Substitutions in a nanobody against a Streptomyces SH3 domain-containing protein

The surface this nanobody covers is made mostly of loops, with a few strand residues and a little helix. It mixes nonpolar side chains with acidic and other polar ones, and its loops offer exposed backbone. It belongs to an SH3 domain-containing protein from Streptomyces sp. BA2, and the sequence here may be just one domain of that protein.

Target sequence: MSPTASAVGPNPKCTGNPADFTDTTREAANLRTGPGTSYAKKGVLYKGHKFRVYCIKGLDSGYSWWWGKVLTGEHKGDKRWVYNGSFLT

Starting nanobody: QVQLQESGGGLVQAGDSLRLSCAASGRNANAYAMGWFRQAPGKEREFVAASISNGIYADSVKGRFTISRNNAKNTVYLQMNSLKPEDTAVYYCVANLGWSRRAFSNPKGIDYWGQGTQVTVSS

This is the structural model for those sequences.
């Protein structure tokens, strides 16, 4: 029985918790409520907007979902999940 | 673009403990998961541990090795307890953009390798 397994990061779905960092979208990113395309989309973070990453959920593909805070644009202040492919070009 | 610098290797006796460190630096180093592979003489490189999901480990080291990460320093540590002669190897710090067990399963999928640090465990 291990009900006290520590959360990896500030979001319980994260599997990685690097030091916080900021990155800028290089392609439009969907802002989602969870780490996957099955989770509700709450908006779009268009190219050139900043996102502060608090923790990460890794995928077997070698990509990941980033959980963090939108720093610029229409959705500034929202805490959302984004697919990291939109930051990799 | 990410540089990895290992330290802490050496010669110890069976049953001893040793702590390895690996500091990551470079642009966007924070985006990478870190872990350890090792290569014993005459063998292929094998996965040891990765600092994801509070630590994942190869079966051969579970219960004896513990991985941890200091986020402020982008440094990962491998605490190696109850060392055995079969743990003798060059230990490589590795970094990978993927944050999953599968991302660390294949040496060819590893984005960055350190230079390695020798650990020798005498009987």
């Amino acid at each position: 029985m291990s009900p006290t397994a520590s959360a990896v990061g500030p979001n319980p779905k994260c599997t990685g918790n690097p030091a916080d960092f900021t990155d800028t979208t290089r392609e439009a990113a969907n802002l989602r409520t969870g780490p996957g395309t099955s989770y509700a989309k709450k908006g779009v973070l268009y190219k050139g907007h900043k996102f502060r990453v608090y923790c990460i959920k890794g995928l077997d593909s070698g990509y990941s979902w980033w959980w963090g805070k939108v720093l610029t644009g229409e959705h500034k202040g929202d805490k959302r999940w984004v697919y990291n492919g939109s930051f990799l070009t | 673009q990410v540089q990895l610098q290992e330290s802490g290797g050496g010669l110890v006796q069976a049953g001893d403990s040793l702590r390895l460190s690996c500091a990551a630096s470079g642009r966007n180093a924070n985006a990478y998961a870190m872990g350890w592979f090792r290569q014993a003489p005459g063998k292929e490189r094998e996965f040891v541990a990765a600092s994801i999901s509070n630590g994942i480990y190869a079966d051969s080291v579970k219960g004896r090795f513990t991985i941890s990460r200091n986020n402020a320093k982008n440094t990962v540590y491998l605490q190696m307890n109850s060392l055995k002669p079969e743990d003798t190897a060059v230990y490589y710090c590795v970094a990978n953009l993927g944050w999953s067990r599968r991302a660390f399963s294949n040496p060819k999928g590893i984005d960055y390798w350190g230079q390695g640090t020798q650990v020798t465990v005498s009987s």

All structures and binding changes here come from computer prediction, not from laboratory measurement. Numbering runs sequentially along each chain, without an antibody numbering scheme. Every substitution is in the binder, whose three variable loops are CDR1, CDR2 and CDR3. Each candidate is built on, and compared with, the baseline, meaning the best design so far.

Candidate 1. The substitutions are N to P at position 54 in CDR2 and S to R at position 100 in CDR3. The starting design has no reliable placement on the target, so its residues have no assignable contacts. Predicted binding is reduced. Proline restricts the backbone and arginine adds bulk and charge, but with the placement still uncertain, no contact explains the result.

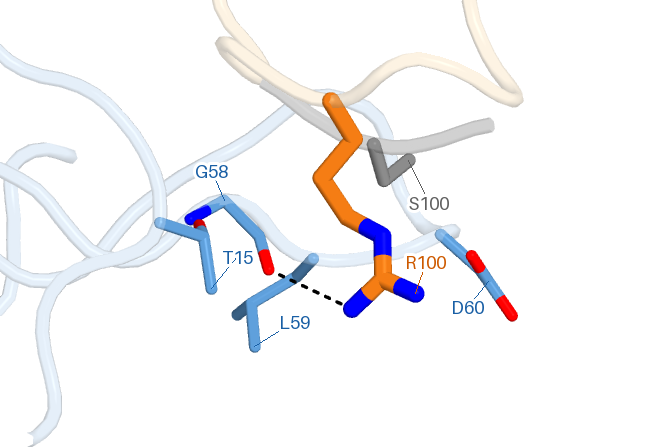
S to R at position 100 is shown with target T15, G58, L59 and D60, the old side chain in gray, the new in orange and the target residues in blue. Dashes in these pictures mark polar contacts in a single prediction; a bond that most other predictions lack is treated as absent in the text.

Candidate 2. N to H at position 54 comes with L to S at position 97 in CDR3, and neither old residue has a known partner. This is a poorer predicted binder, also without a dependable pose. Losing leucine's nonpolar surface may matter, though the histidine could equally be responsible.

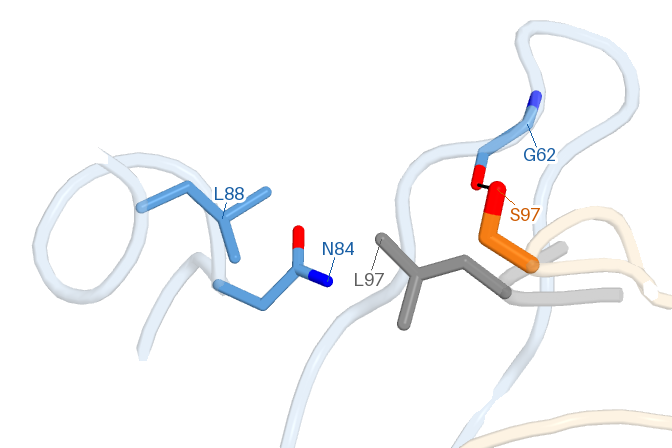
L to S at position 97 is shown with target G62, N84 and L88.

Candidate 3. Two CDR3 neighbours without established contacts change together: G to N at position 98 and W to F at position 99. Predicted binding is reduced, and the pose stays unresolved. The loop may miss glycine's flexibility, tryptophan's larger ring system, or both.

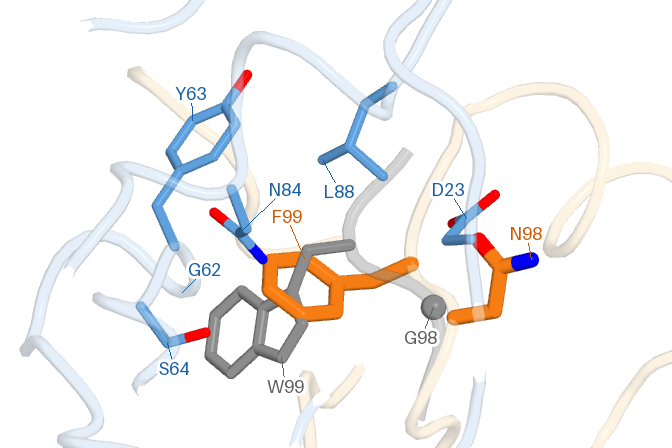
G to N at position 98 and W to F at position 99 appear with target D23, Y63, N84 and L88, the old binder overlaid on the new pose.

Candidate 4. N to D at position 54 and G to D at position 98 put acids in place of two neutral residues whose partners are unknown. The result is a poorer predicted binder with no clear placement. Added negative charge might suit this aspartate-bearing surface badly, but no modelled contact shows that.

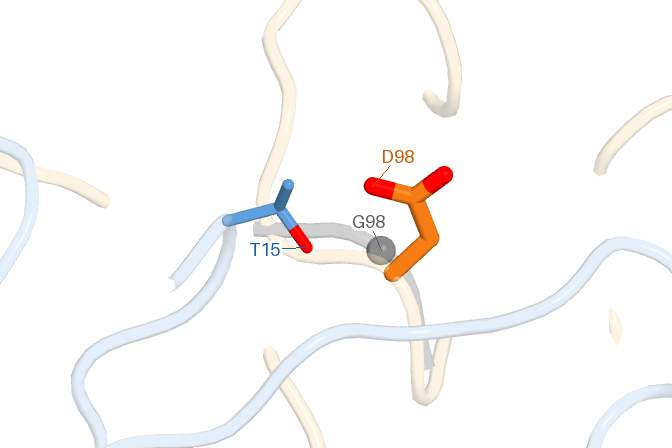
G to D at position 98 appears with target T15, the old binder overlaid on the new pose.

Candidate 5. L to Y at position 97 and S to Y at position 100 bring two aromatic rings into CDR3, at sites with no defined contacts. Predicted binding is reduced. Tyrosine is common in antibody interfaces, yet no trustworthy pose emerges here, perhaps because the rings are too bulky.

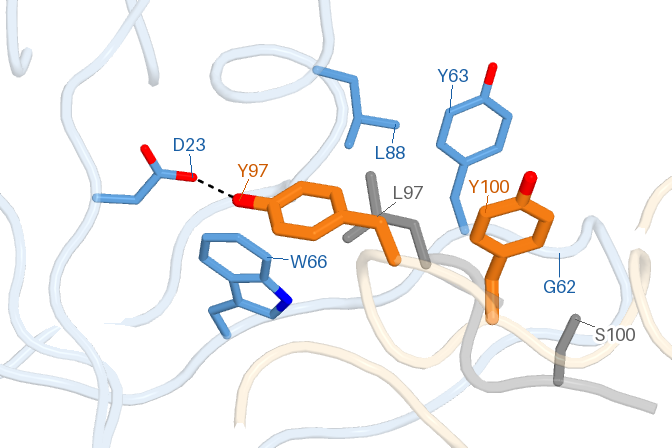
L to Y at position 97 and S to Y at position 100 appear with target D23, Y63, W66 and L88, the old binder overlaid on the new pose.

Candidate 6. G to R at position 98 is paired with R to Y at position 102, again CDR3 sites without known partners. The candidate is a poorer predicted binder, so the starting design remains the baseline. The pair shifts a positive charge along the loop and removes a glycine, but the pose is too uncertain to supply a reason.

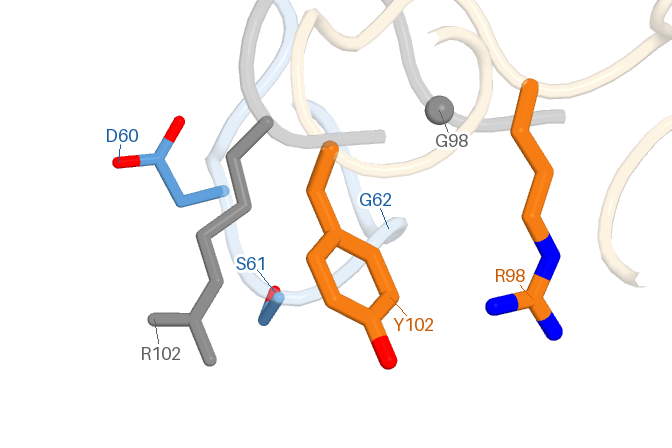
G to R at position 98 and R to Y at position 102 are shown with target D60, S61 and G62.

Candidate 7. N to V at position 30 in CDR1 accompanies R to K at position 102, with no contacts assignable to either old residue. Predicted binding is improved, and both substitutions enter the baseline. A credible pose now appears, with binder V30 against target F21 and binder K102 against target D60. Valine plausibly suits an aromatic ring better than polar asparagine does, while lysine keeps a positive charge near an acid. Their separate contributions are unknown.

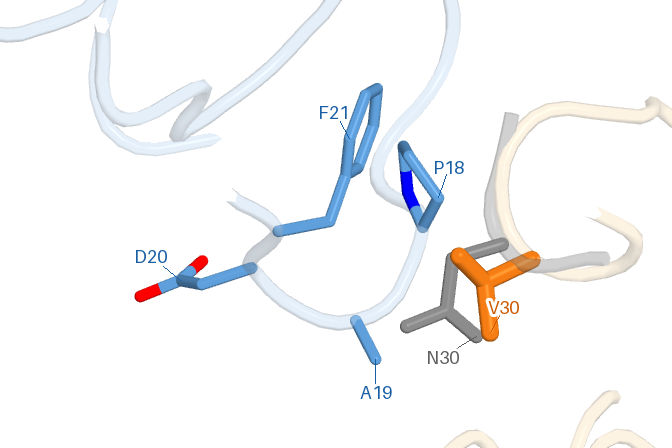
N to V at position 30 is shown with target P18, A19, D20 and F21.

Candidate 8. The changes are A to G at position 31 in CDR1 and S to N at position 100. In the baseline, the alanine rests on target F21 and the serine hydrogen-bonds to the backbone of target L59. Predicted binding is reduced, and the pose becomes uncertain. Glycine removes the methyl group available to that ring, and asparagine may fit poorly where serine sat.

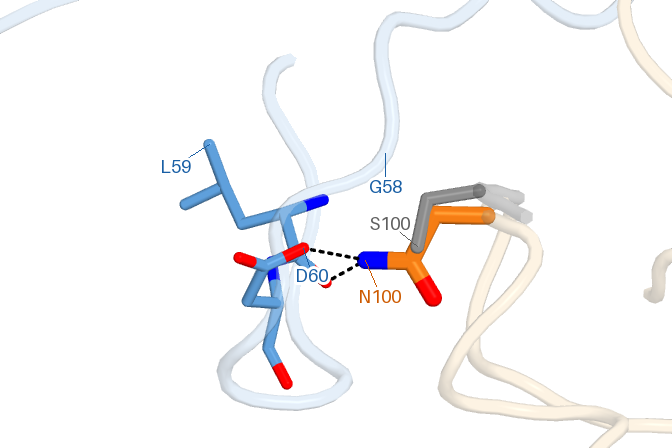
S to N at position 100 is shown with target G58, L59 and D60.

Candidate 9. A to P at position 31 is combined with S to D at position 53 in CDR2. The alanine touches target F21, and the serine's backbone hydrogen-bonds to that of target T15. This is a much poorer predicted binder, with no reliable placement. Proline may distort CDR1, or aspartate may bring a charge too close to the paired backbones.

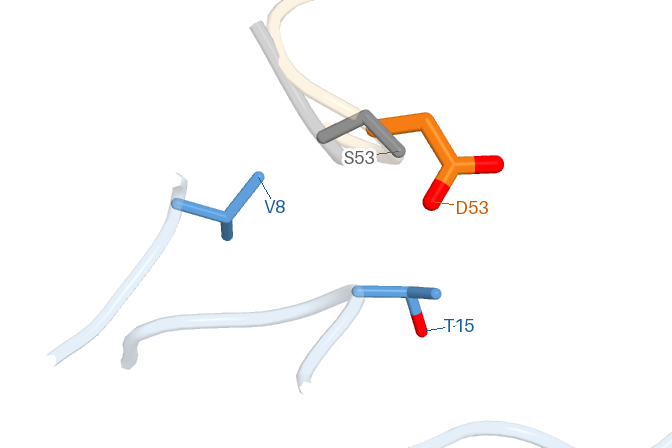
S to D at position 53 appears with target V8 and T15, the candidate overlaid on the baseline's pose.

Candidate 10. N to K at position 54 replaces a residue that only grazes target V8, while K to Y at position 102 replaces one lying against target D60. Predicted binding is reduced, and new contacts cannot be assigned. Removing the positive charge beside that aspartate is one plausible cost.

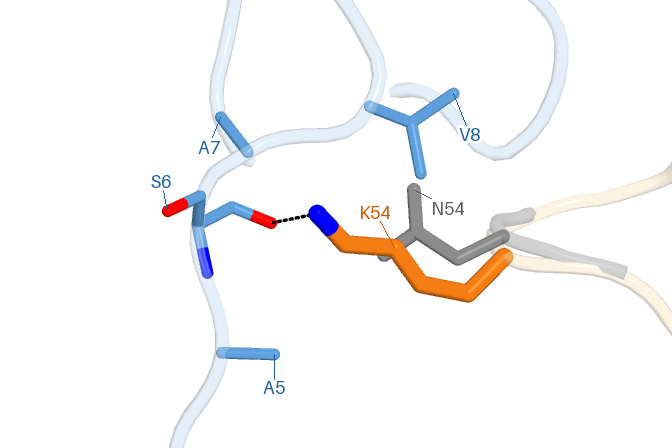
N to K at position 54 is shown with target A5, S6, A7 and V8.

Candidate 11. L to N at position 97 comes with K to R at position 102, restoring the original arginine. The leucine lightly brushes target G62, N84 and L88, and the lysine meets target D60. The candidate is a poorer predicted binder and lacks a settled pose. Since charge is preserved, the likelier causes are lost nonpolar surface at 97 or the different side-chain shape at 102.

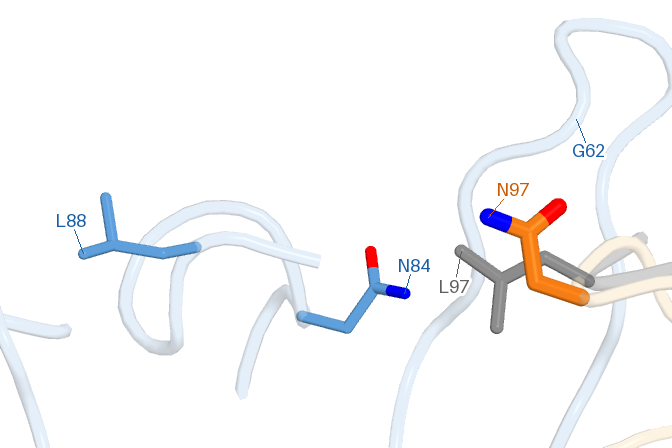
L to N at position 97 is shown with target G62, N84 and L88.

Candidate 12. A to P at position 31 is now paired with L to I at position 97. The alanine contacts target F21, and the leucine just reaches target G62, N84 and L88. Predicted binding is greatly reduced, leaving no dependable pose. Both candidates with proline at 31 fall sharply, which suggests that CDR1 tolerates it badly, although neither tests it alone.

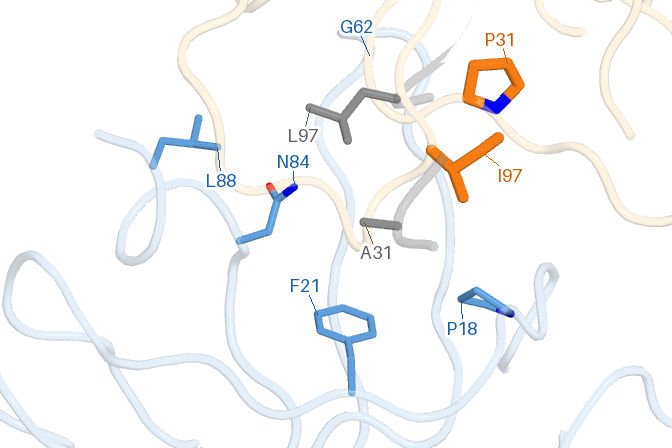
A to P at position 31 and L to I at position 97 are shown with target P18, F21, G62, N84 and L88.

Candidate 13. I to T at position 52 in CDR2 joins L to I at position 97. The old isoleucine sits against target T15, and the leucine skims the patch around target L88. This is a poorer predicted binder, with an unclear placement. Threonine offers less nonpolar surface, and isoleucine branches closer to the backbone than leucine, so either could loosen the fit.

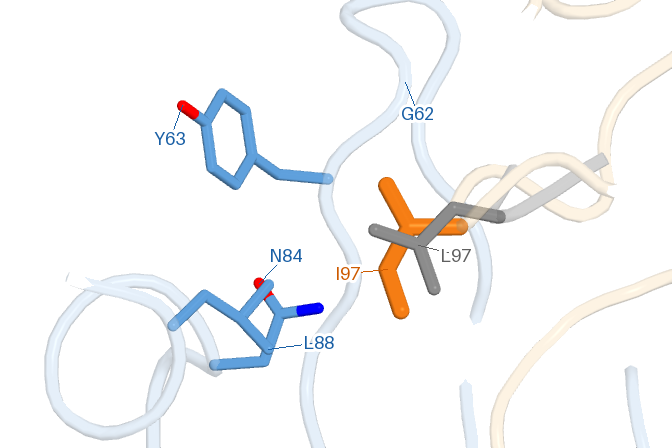
L to I at position 97 is shown with target G62, Y63, N84 and L88.

Candidate 14. V to M at position 30 and K to N at position 102 alter the residues touching target F21 and D60, respectively. Predicted binding is reduced, and the contacts are no longer clear. Methionine may be too long and flexible for valine's place, and asparagine gives up the charge near the acid.

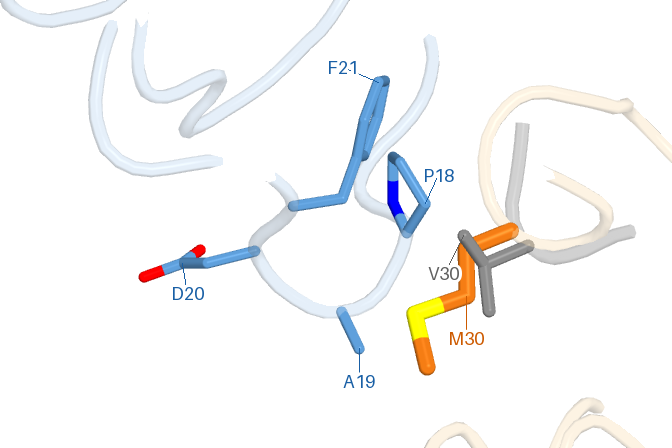
V to M at position 30 is shown with target P18, A19, D20 and F21.

Candidate 15. The substitutions are W to L at position 99 and S to F at position 100. The tryptophan lies across target G16, P18 and I56 and hydrogen-bonds through its backbone to target T15, while the serine bonds to the backbone of target L59. Predicted binding is sharply reduced, and no convincing pose remains. Leucine probably cannot cover the same area, and phenylalanine replaces a small hydrogen-bonding side chain with a bulky ring.

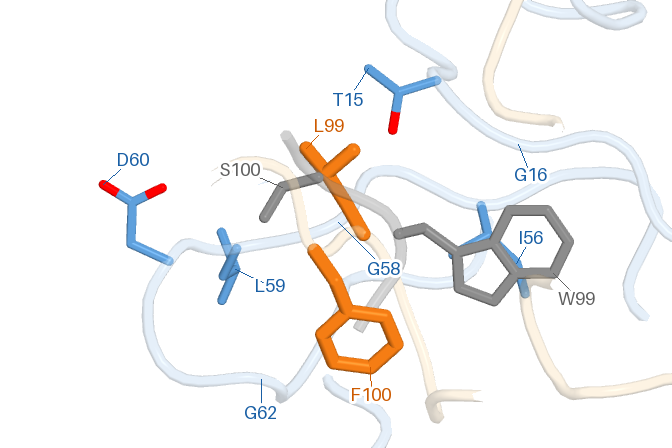
W to L at position 99 and S to F at position 100 appear with target T15, G16, I56 and L59, the candidate overlaid on the baseline's pose.

Candidate 16. I to P at position 52 and K to I at position 102 replace residues resting on target T15 and D60, respectively. The result is a far poorer predicted binder that cannot be placed reliably. Proline could disturb the neighbouring backbone bond made by binder S53, and isoleucine has no charge to offer the aspartate.

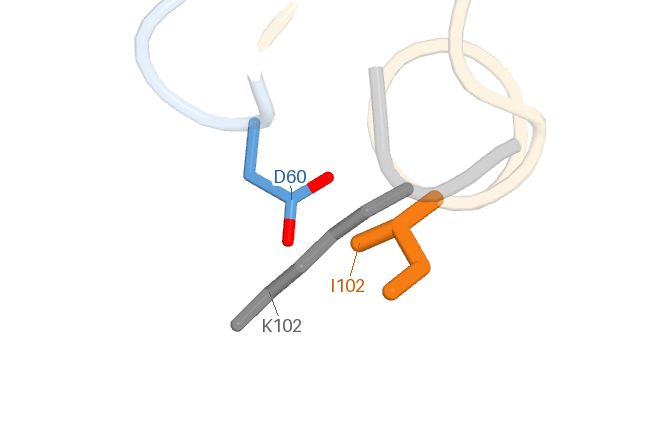
K to I at position 102 is shown with target D60.

Candidate 17. S to G at position 100 comes with G to N at position 109, both in CDR3. The serine hydrogen-bonds to the backbone of target L59, whereas the old glycine has no consistent target contact. Predicted binding is greatly improved, and both substitutions join the baseline. Binder G100 now pairs backbone to backbone with target L59, and the backbones of binder R101 and K102 gain hydrogen bonds to target D60. In the binder's framework, N71 gains one to the backbone of target A19. Glycine may let the loop settle closer to the target. Binder N109 makes no lasting contact but could shape CDR3, so the gain belongs to the pair.

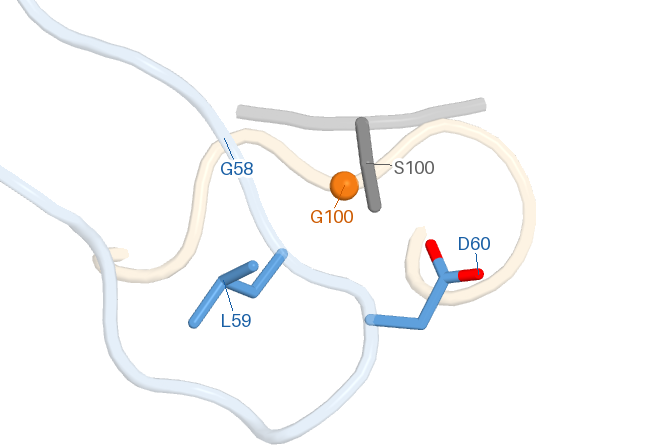
S to G at position 100 is shown with target G58, L59 and D60.

Candidate 18. V to I at position 30 is combined with L to R at position 97. In this baseline, the valine lies against target A19 and F21, and the leucine against target L88. This is a much poorer predicted binder, with no secure pose. Arginine puts a charge at a nonpolar contact, and isoleucine's extra carbon may crowd CDR1.

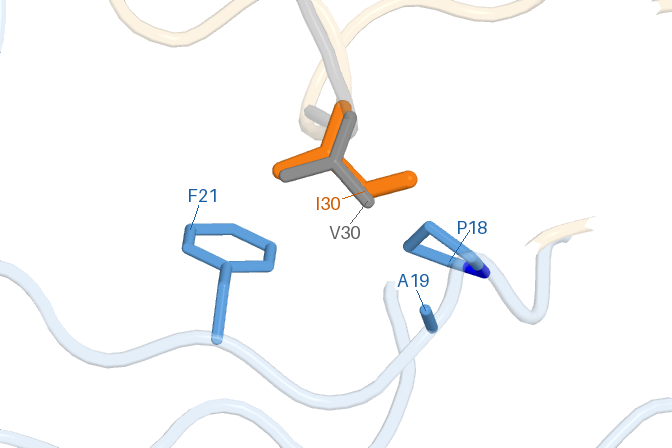
V to I at position 30 is shown with target P18, A19 and F21.

The best design overall is candidate 17, a far better predicted binder than the start, although its modelled interface is only moderately certain. It carries N to V at position 30, S to G at position 100, R to K at position 102 and G to N at position 109.

Final nanobody: QVQLQESGGGLVQAGDSLRLSCAASGRNAVAYAMGWFRQAPGKEREFVAASISNGIYADSVKGRFTISRNNAKNTVYLQMNSLKPEDTAVYYCVANLGWGRKAFSNPKNIDYWGQGTQVTVSS

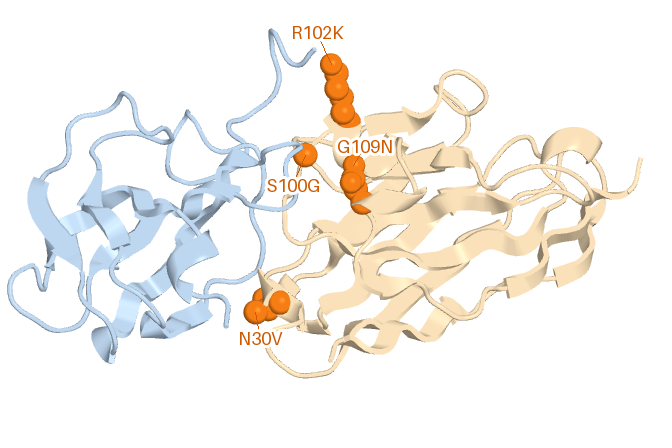
The whole final complex is shown with the target in pale blue, the binder in pale orange and the side chains that differ from the start as orange spheres.

The predictions favor a CDR3 that grips the target through its backbone: binder G98 and G100 bond to the backbone of target L59, and binder R101 and K102 bond to target D60. Glycine appears to suit positions 98 and 100, and lysine 102. Nonpolar contacts accompany these bonds, with a large aromatic, binder W99, over target G16, P18 and I56, and binder L97 on target L88. In CDR1, the predictions favor small nonpolar side chains, V30 and A31, against target F21. Binder S53 and N71 add hydrogen bonds to the target backbone, the former at T15 and the latter at N17 and A19. Binder R27 lies near target R26, a possible repulsion that no candidate tests.

The predictions disfavor proline at binder positions 31 and 52, larger side chains at 30, 98 and 100, smaller ones at 99, replacement of leucine at 97, and loss of the positive charge at 102. Because every candidate changes two positions, each of these preferences is an inference from paired substitutions.